Reworking a Helical Minibinder Against an AAA Domain

The target is a NadR/Ttd14 AAA domain-containing protein from Bacteroidota, and the site of interest poses a mixed chemical problem. Much of it is nonpolar and built from small or medium side chains: valine, leucine, alanine and glycine along helices, with a tyrosine and a proline in nearby loops. Glycine and alanine offer little to grip, so a binder must cover them with well-shaped nonpolar groups. Among them sit acidic residues and an arginine, which need partners of suitable charge or polarity. A good binder has to serve both kinds of surface at once.

Target sequence: MLWFLCYKRLNYPKKHIITGAPGTGKTTLIEALKAEGYPCMPEVSRQVIILEQQSGSTGTPWQDIVRFADLVFHGFLGGVAAYPEALFTDRSPIDLIAYLYLEGKPIFKELDQYPYSEKFRKRVFFAPTWESIYHPDEQRQQDFAYCLELEGALVNVYTERSFELVYLPKEPVAQRVTFVKRHLENGTNH

The binder was a minibinder of 63 residues, whose third helix supplied most of the contacts with the site.

Starting binder sequence: MESEEFKEDFEFGLEVAKEKMGLDTENEEIVKKARKILRFVKKSGKPPVMFFYFLYKLKKDGL

Predicted starting complex, target first:
Amino acid sequence: MLWFLCYKRLNYPKKHIITGAPGTGKTTLIEALKAEGYPCMPEVSRQVIILEQQSGSTGTPWQDIVRFADLVFHGFLGGVAAYPEALFTDRSPIDLIAYLYLEGKPIFKELDQYPYSEKFRKRVFFAPTWESIYHPDEQRQQDFAYCLELEGALVNVYTERSFELVYLPKEPVAQRVTFVKRHLENGTNH
Amino acid sequence: MESEEFKEDFEFGLEVAKEKMGLDTENEEIVKKARKILRFVKKSGKPPVMFFYFLYKLKKDGL
């Protein structure tokens, strides 16, 4: 299959970022949008983790967050080239900035200086964390607290870079898809 | 005996890796390894973005 034929088109749309902390239904939404024919750039982070683990390398968030961010960022650069018609991206390199900030690590130059405003729509769809299940044990509370901390870091980094967060409703995926379609910026893709 | 589609994807992929990652596409050994990587990625059914993950590791680690 010819992967890169679509690069011959002159006017590719800027992409809407879909992001949020883990466990927020983001993946289900991305798959639903793809099923409706919206081109989506796949998530780079999950594949990097899988491949690093399979090769016995250390570029996972819990082993070496700087290596992870470096690999994911450069995979993303290739992804932009491979998916020029994508209207949505599953996360963005801005997420890596939030991860590095939380871990007290420096933001490397290429990640900091990437022209985000040229590649992405200002409106970012944000999947909020859901406190829908009470969990009394300490381990579950710590996992939720971490998700809230990560959510806060994501909000801060995106807003500091002048993006507009549009919070996805805490509703089933069909309603989220309708919401996204109603809030698209300047897009006709069907 | 590579398809025309494979050749086009390979040439474009190398151009992207050179421009965005600094891969030394003038080095014959690097080009041979990159070709093997593309065959692997296409045969395994991995998405195109994974070709660039492997190309960056080739540039970074010297696989």
């Amino acid at each position: 299959m010819l992967w890169f034929l679509c690069y011959k088109r002159l006017n590719y749309p800027k992409k809407h970022i879909i992001t949020g902390a883990p466990g927020t239904g983001k993946t289900t939404l991305i798959e639903a949008l793809k099923a409706e024919g919206y081109p989506c750039m796949p998530e780079v982070s999950r594949q990097v983790i899988i491949l690093e683990q399979q090769s016995g390398s250390t570029g996972t968030p819990w082993q070496d967050i700087v290596r992870f961010a470096d690999l994911v960022f450069h995979g993303f650069l290739g992804g932009v080239a491979a998916y020029p018609e994508a209207l949505f991206t599953d996360r963005s390199p801005i997420d890596l900035i939030a991860y590095l900030y939380l871990e007290g690590k420096p933001i490397f130059k290429e990640l900091d200086q990437y022209p985000y405003s040229e590649k992405f729509r200002k409106r970012v769809f944000f999947a909020p964390t859901w406190e829908s299940i009470y969990h009394p044990d300490e381990q579950r509370q710590q996992d939720f607290a971490y998700c809230l901390e990560l959510e806060g870091a994501l909000v801060n980094v995106y807003t500091e870079r002048s993006f507009e967060l549009v919070y996805l409703p805490k509703e089933p995926v069909a309603q989220r898809v309708t919401f996204v379609k109603r809030h698209l910026e300047n897009g006709t893709n069907h | 005996m590579e398809s025309e589609e494979f050749k086009e994807d390979f040439e474009f992929g190398l151009e992207v890796a050179k421009e965005k990652m600094g891969l030394d596409t003038e080095n014959e050994e690097i080009v041979k390894k990159a070709r093997k990587i593309l065959r692997f990625v296409k045969k395994s059914g991995k998405p195109p973005v994974m070709f660039f993950y492997f190309l960056y590791k080739l540039k970074k680690d010297g696989l």

In the starting model, the binder's Val49, Met50, Phe52, Tyr53 and Phe54 covered nonpolar parts of the target, while Lys57, Lys60 and Asp61 paired with its Glu52, Asp70 and Arg67. Helix 1 added Phe12, Val16, Lys20 and Met21. Every structure and every verdict below came from computation; they reflect how good the interface was predicted to be, and no experiment stands behind them.

The first round tested the mutation Y53F, on helix 3. Tyr53 lay against the target's Val48, Leu51 and Leu71 and hydrogen-bonded to its Glu52. The mutation was predicted to be strongly deleterious, so the starting design remained the best design so far. Phe53 still covered Val48 and Leu51 but lost Leu71 and the hydrogen bond. Phenylalanine is tyrosine without the hydroxyl, so the likely cost was a polar partner for Glu52.

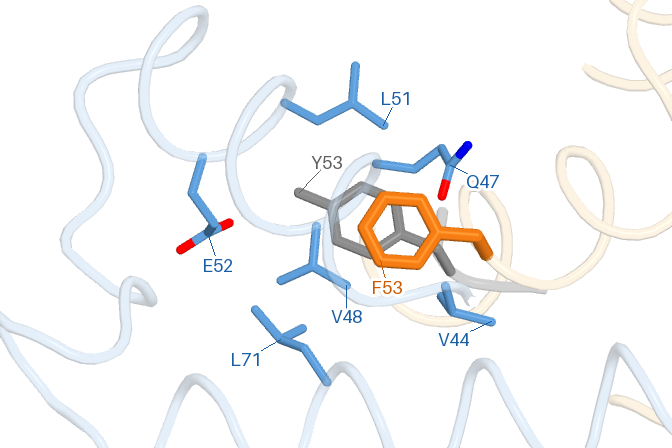
Close-up of Y53F, with the old side chain in gray, the new one in orange and the target's residues in blue, including Val48, Leu51, Glu52 and Leu71. These views use one predicted model apiece and draw its polar contacts as dashes; some don't hold up in repeat predictions, and the text doesn't count them.

The next round moved to helix 1 with V16M. Val16 rested on the target's Ala81. The mutant scored far below the best design so far and was set aside. Met16 still met Ala81, so the contacts do not account for the size of the drop; perhaps the longer side chain suited this spot poorly.

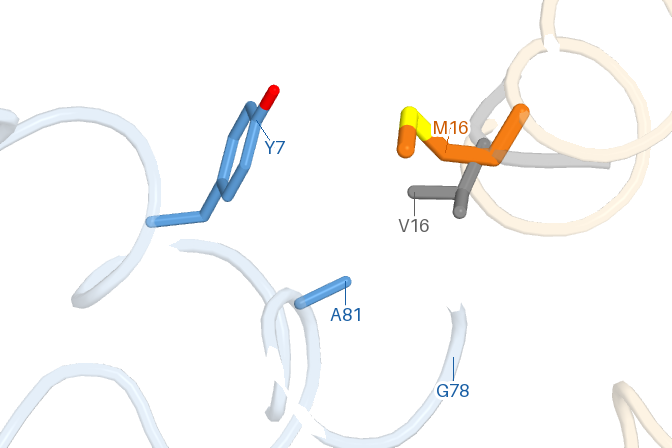
Close-up of V16M beside the target's Tyr7, Gly78 and Ala81.

V49D followed, again on the starting design. Val49, on helix 3, packed against the target's Val44 and Gly79. Predicted affinity decreased greatly, and the mutation was not kept. Asp49 gave up both contacts and lay against the target's Tyr83 instead. The probable reason is that a charged side chain had replaced a nonpolar one at a nonpolar patch.

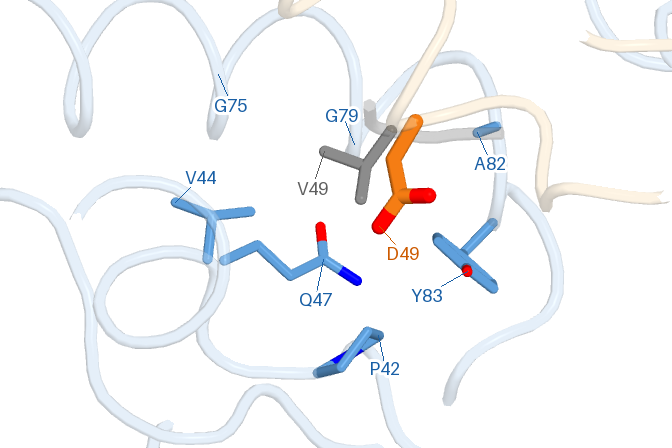
Close-up of V49D near the target's Val44, Gly79, Ala82 and Tyr83.

Position 16 came up again with V16W, which put a large aromatic ring where Val16 had met the target's Ala81. The mutation was predicted to diminish binding, and the starting design stayed in place. Trp16 touched more of the target, reaching Tyr7, Leu77 and Gly78 as well as Ala81, while the binder's Met21 lost its contact with His74. More contact did not mean a better prediction here. As with methionine, a side chain bigger than valine may have been hard to accommodate.

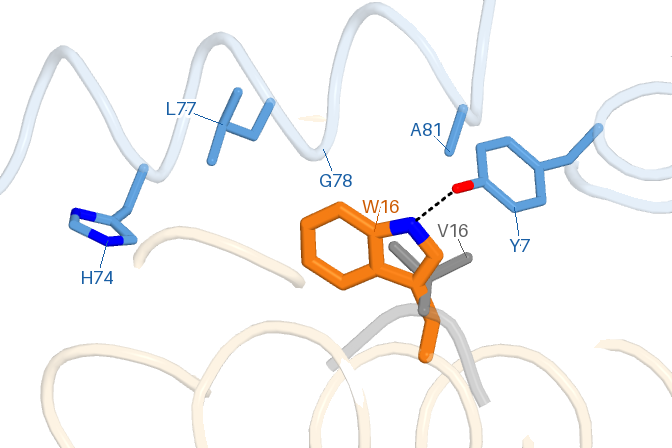
Close-up of V16W beside the target's Tyr7, Leu77, Gly78 and Ala81.

P48Q changed a residue at the start of helix 3. Pro48 packed on the target's Trp3 and Tyr83. The mutation was predicted to be neutral, and the best design so far was unchanged. Gln48 made only marginal contact with Ala82 and Tyr83, while the binder's Phe12 picked up contact with Ala82. Proline's contacts were apparently not worth much to the prediction, since losing most of them cost little.

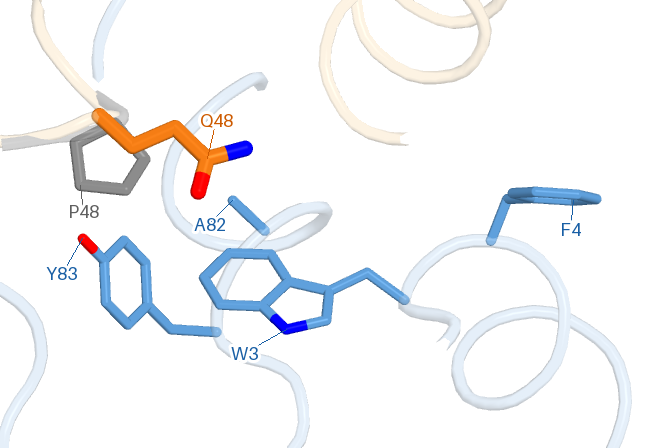
Close-up of P48Q near the target's Trp3, Phe4, Ala82 and Tyr83.

F51N, also on helix 3, replaced a large aromatic residue with a small polar one. Phe51 only grazed the target's Trp3. The mutant scored far below the best design so far and was dropped. The model could not place Asn51 with confidence, so there are no new contacts to interpret. So slight a contact cannot explain so large a loss; Phe51 may have mattered more within the binder than against the target.

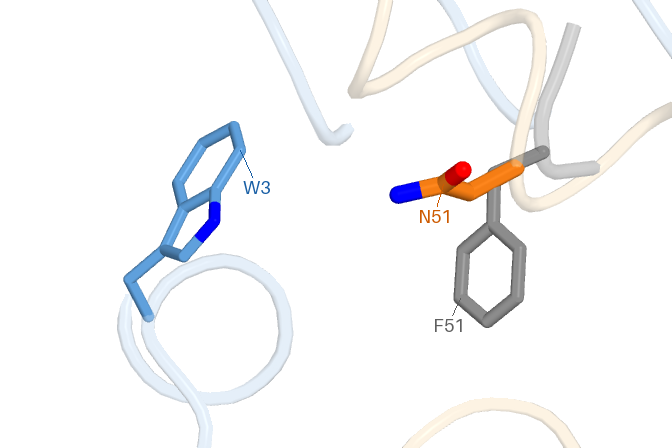
Close-up of F51N near the target's Trp3.

K46L lay in the loop before helix 3. Lys46 had no more than fleeting contact with the target's Trp3 and Leu51. The mutation was predicted to boost binding, and the design carrying it became the best design so far. Leu46 packed on Leu51, and the binder's Tyr53 gained contact with Glu52, although Pro48 lost Tyr83 and Val49 lost Gly79. A nonpolar side chain probably matched Leu51 better than a charged one.

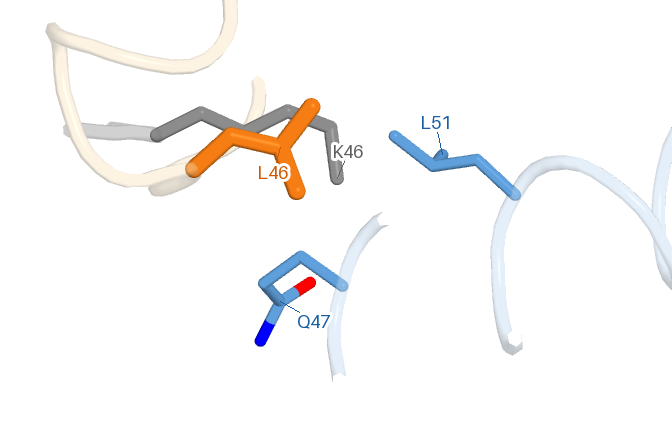
Close-up of K46L beside the target's Gln47 and Leu51.

With Leu46 in place, the next mutation was P48Y. In this background Pro48 packed on the target's Trp3 and Phe4. The mutant scored above the best design so far and took its place. Tyr48 left Trp3 and Phe4 and settled against Ala82, while the binder's Asp61 lost its salt bridge with Arg67. Tyrosine's large aromatic ring may have covered the small alanine in a way that glutamine, with its polar amide, had not.

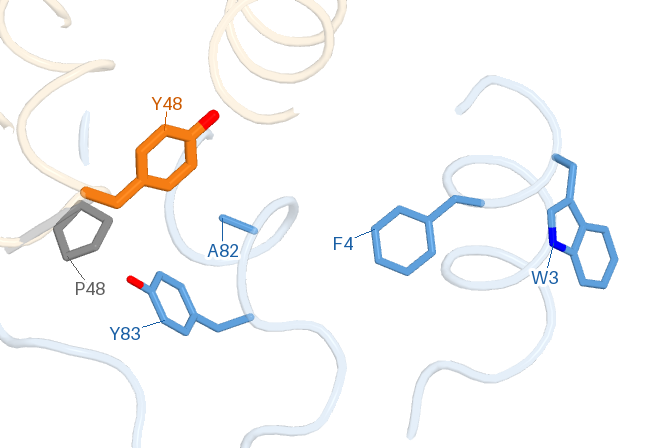
Close-up of P48Y near the target's Trp3, Phe4, Ala82 and Tyr83.

F52R was made on the design with Leu46 and Tyr48. Phe52, in the middle of helix 3, packed on the target's Gly78. The mutation was predicted to be strongly deleterious and was not carried forward. No trustworthy placement emerged for Arg52, so its contacts cannot be read. The likely problem was a charged side chain in a stretch of the target made mostly of glycine, alanine and other nonpolar residues.

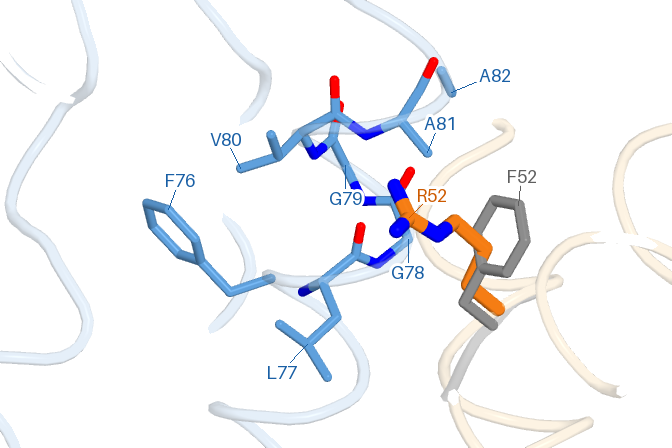
Close-up of F52R, with the variant laid onto the earlier design's pose, near the target's Leu77, Gly78, Gly79 and Ala81.

In F54I, one nonpolar residue replaced another. Phe54 packed on the target's Leu51. Predicted affinity decreased, and the best design so far held. Ile54 just brushed Leu51. Elsewhere the binder's Val49 regained Gly79, Lys57 gained a hydrogen bond to Ser57 and Asp61 recovered its salt bridge with Arg67, yet these gains did not rescue the prediction. Isoleucine is branched next to the backbone, which may have suited this helical position less well.

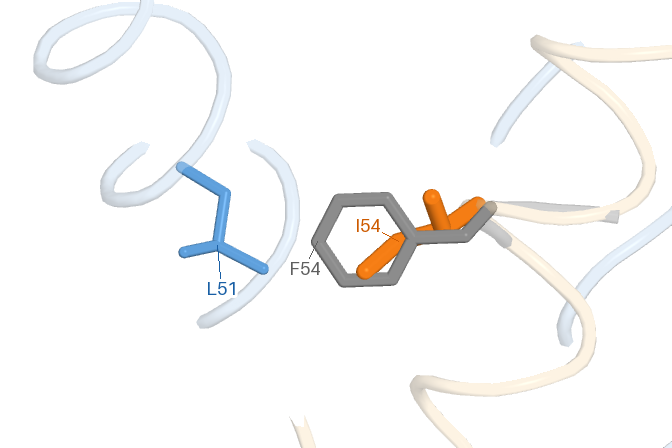
Close-up of F54I beside the target's Leu51.

L46Q returned to the loop, where Leu46 packed on the target's Leu51. The mutant scored level with the best design so far, which was retained. Gln46 kept the contact with Leu51. The binder's Lys57 gained a hydrogen bond to Ser57 and Asp61 a salt bridge with Arg67, while Lys20 lost Leu77. Glutamine is uncharged and long enough to lie along a leucine, which may be why little changed.

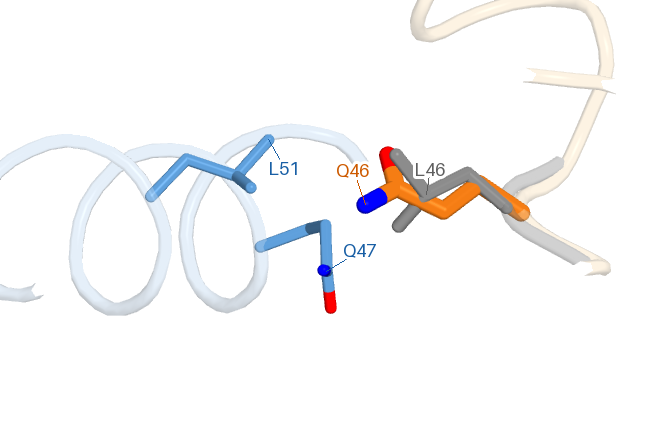
Close-up of L46Q beside the target's Gln47 and Leu51.

K57Y altered a charged position on helix 3. Lys57 formed a salt bridge with the target's Glu52 and packed on Leu71, but also sat near the like-charged Arg67. The mutation was predicted to diminish binding and was set aside. Tyr57 hydrogen-bonded to both Glu52 and Arg67 and packed on them and on Leu71. Even so, a neutral side chain cannot offer Glu52 an opposite charge, and that loss probably outweighed the new contacts.

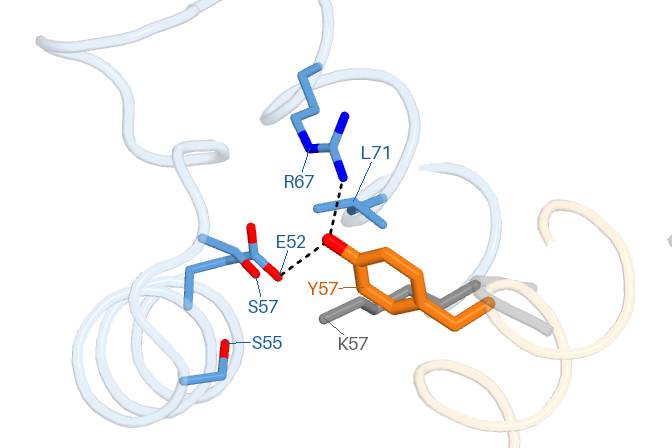
Close-up of K57Y near the target's Glu52, Arg67 and Leu71.

E11K reversed a charge on helix 1, at a residue with no lasting contact with the target. It was predicted to be neutral, leaving the best design so far as it was. Lys11 made no lasting contact either, which fits a side chain lying outside the interface.

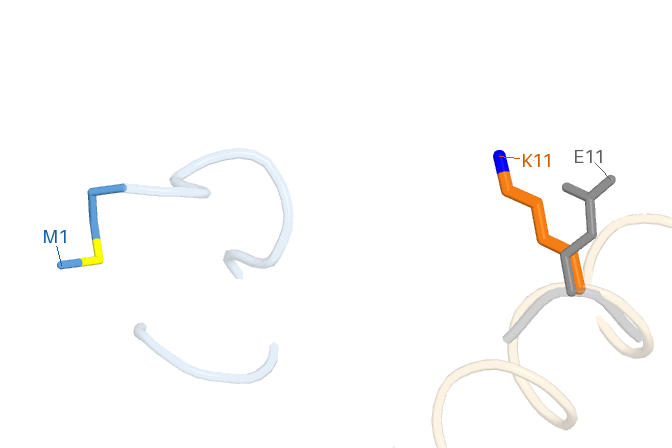
Close-up of E11K near the target's Met1.

F54M went back to the position facing the target's Leu51. The mutation was predicted to make little difference, and Phe54 was kept. Met54 held no stable contact with the target, though the binder's Pro47 gained Pro42, Val49 gained Gly79 and Phe52 gained Ala82. Isoleucine had scored worse while still grazing Leu51, so that contact alone does not explain this position. Methionine's unbranched, flexible chain may simply have been easier to fit.

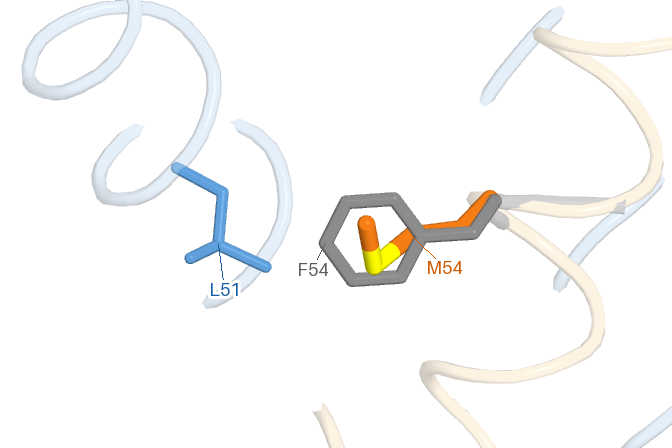
Close-up of F54M beside the target's Leu51.

E15D shortened an acidic side chain on helix 1 that had no firm contact with the target. Predicted affinity was essentially unchanged, and the mutation was not adopted. Asp15 came just within reach of the target's Leu2. The charge was preserved, and so slight a contact would not be expected to count for much.

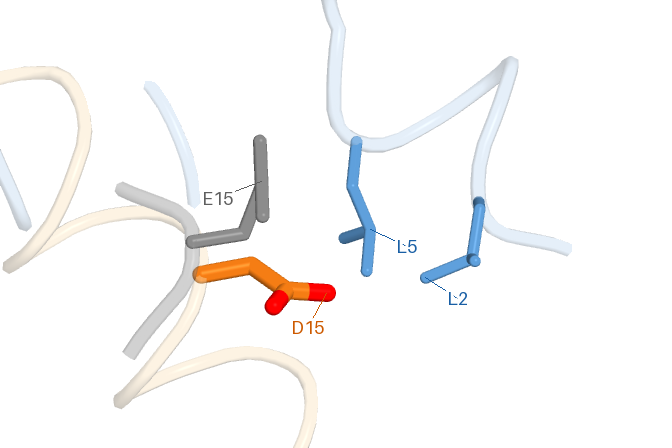
Close-up of E15D near the target's Leu2 and Leu5.

E11D made the same kind of change at position 11, where Glu11 had no steady partner on the target. The mutant scored on a par with the best design so far, which stayed. Asp11 was equally without contact. The binder's Asp61 regained its salt bridge with Arg67, but that brought no visible benefit.

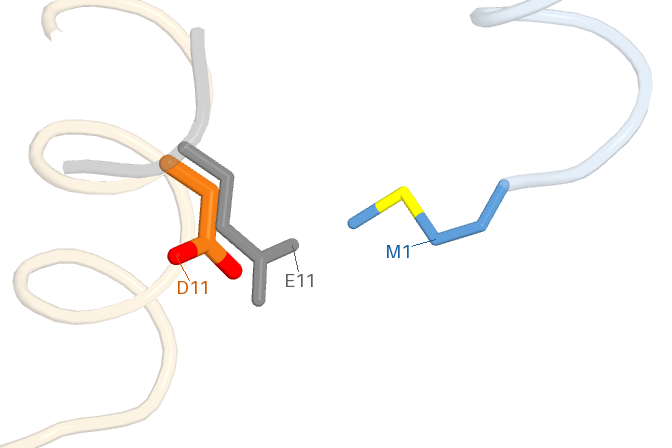
Close-up of E11D near the target's Met1.

K60S removed a charge near the end of helix 3, where Lys60 formed a salt bridge with the target's Asp70. It was predicted to be neutral, and Lys60 was retained. Ser60 hydrogen-bonded to Arg67 instead. The binder's Lys57 moved out of Arg67's immediate neighborhood and hydrogen-bonded to Ser57, and Asp61 again paired with Arg67. These new polar contacts may have made up for the lost salt bridge.

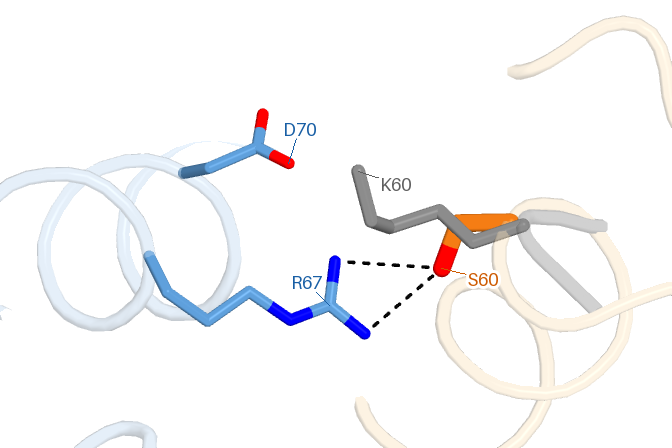
Close-up of K60S near the target's Arg67 and Asp70.

The overall best was therefore the starting design with K46L and P48Y, predicted to be far better than the start.

Final binder sequence: MESEEFKEDFEFGLEVAKEKMGLDTENEEIVKKARKILRFVKKSGLPYVMFFYFLYKLKKDGL

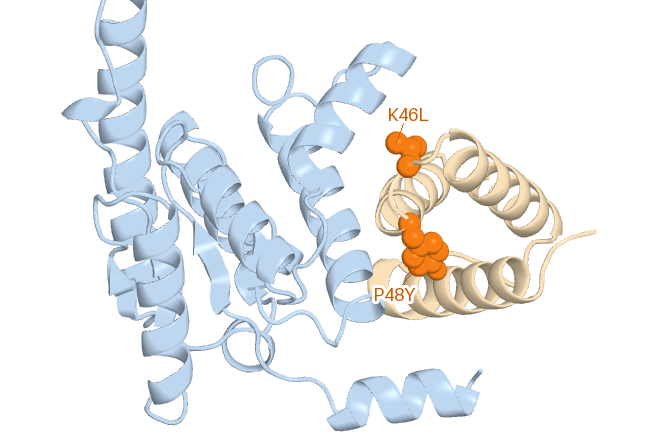
The whole final complex, with the target in pale blue, the binder in pale orange and the side chains that differ from the start shown as orange spheres.

What, then, does this target want from a binder? The predictions favor a third helix that presents nonpolar and aromatic side chains to the target's small residues, with polar groups placed only where they find a partner. Position 53 should be tyrosine, which covers Val48, Leu51 and Leu71 while its hydroxyl serves Glu52. Position 49 calls for a nonpolar side chain such as valine, and position 52 for phenylalanine; a charge at either was heavily penalized. Phe51 is also best left alone, although its contacts do not say why. At position 48, tyrosine against Ala82 was favored over proline, whereas glutamine, tried before Leu46 was present, gained nothing.

Next to Leu51, position 46 favors an uncharged side chain that can lie against it, with leucine and glutamine about equal. Position 54 accepts phenylalanine or methionine but not isoleucine. On helix 1, position 16 favors valine over the larger methionine and tryptophan; nothing smaller was tried. Lysine at 57 is worth keeping opposite Glu52, while position 60 tolerates serine. The salt bridge between the binder's Asp61 and Arg67 came and went without tracking the predictions, so it is a poor guide. Positions 11 and 15 tolerated the changes tried and offer little leverage. Above all, avoid charge on the nonpolar patch, and do not assume that more contacts make a better binder.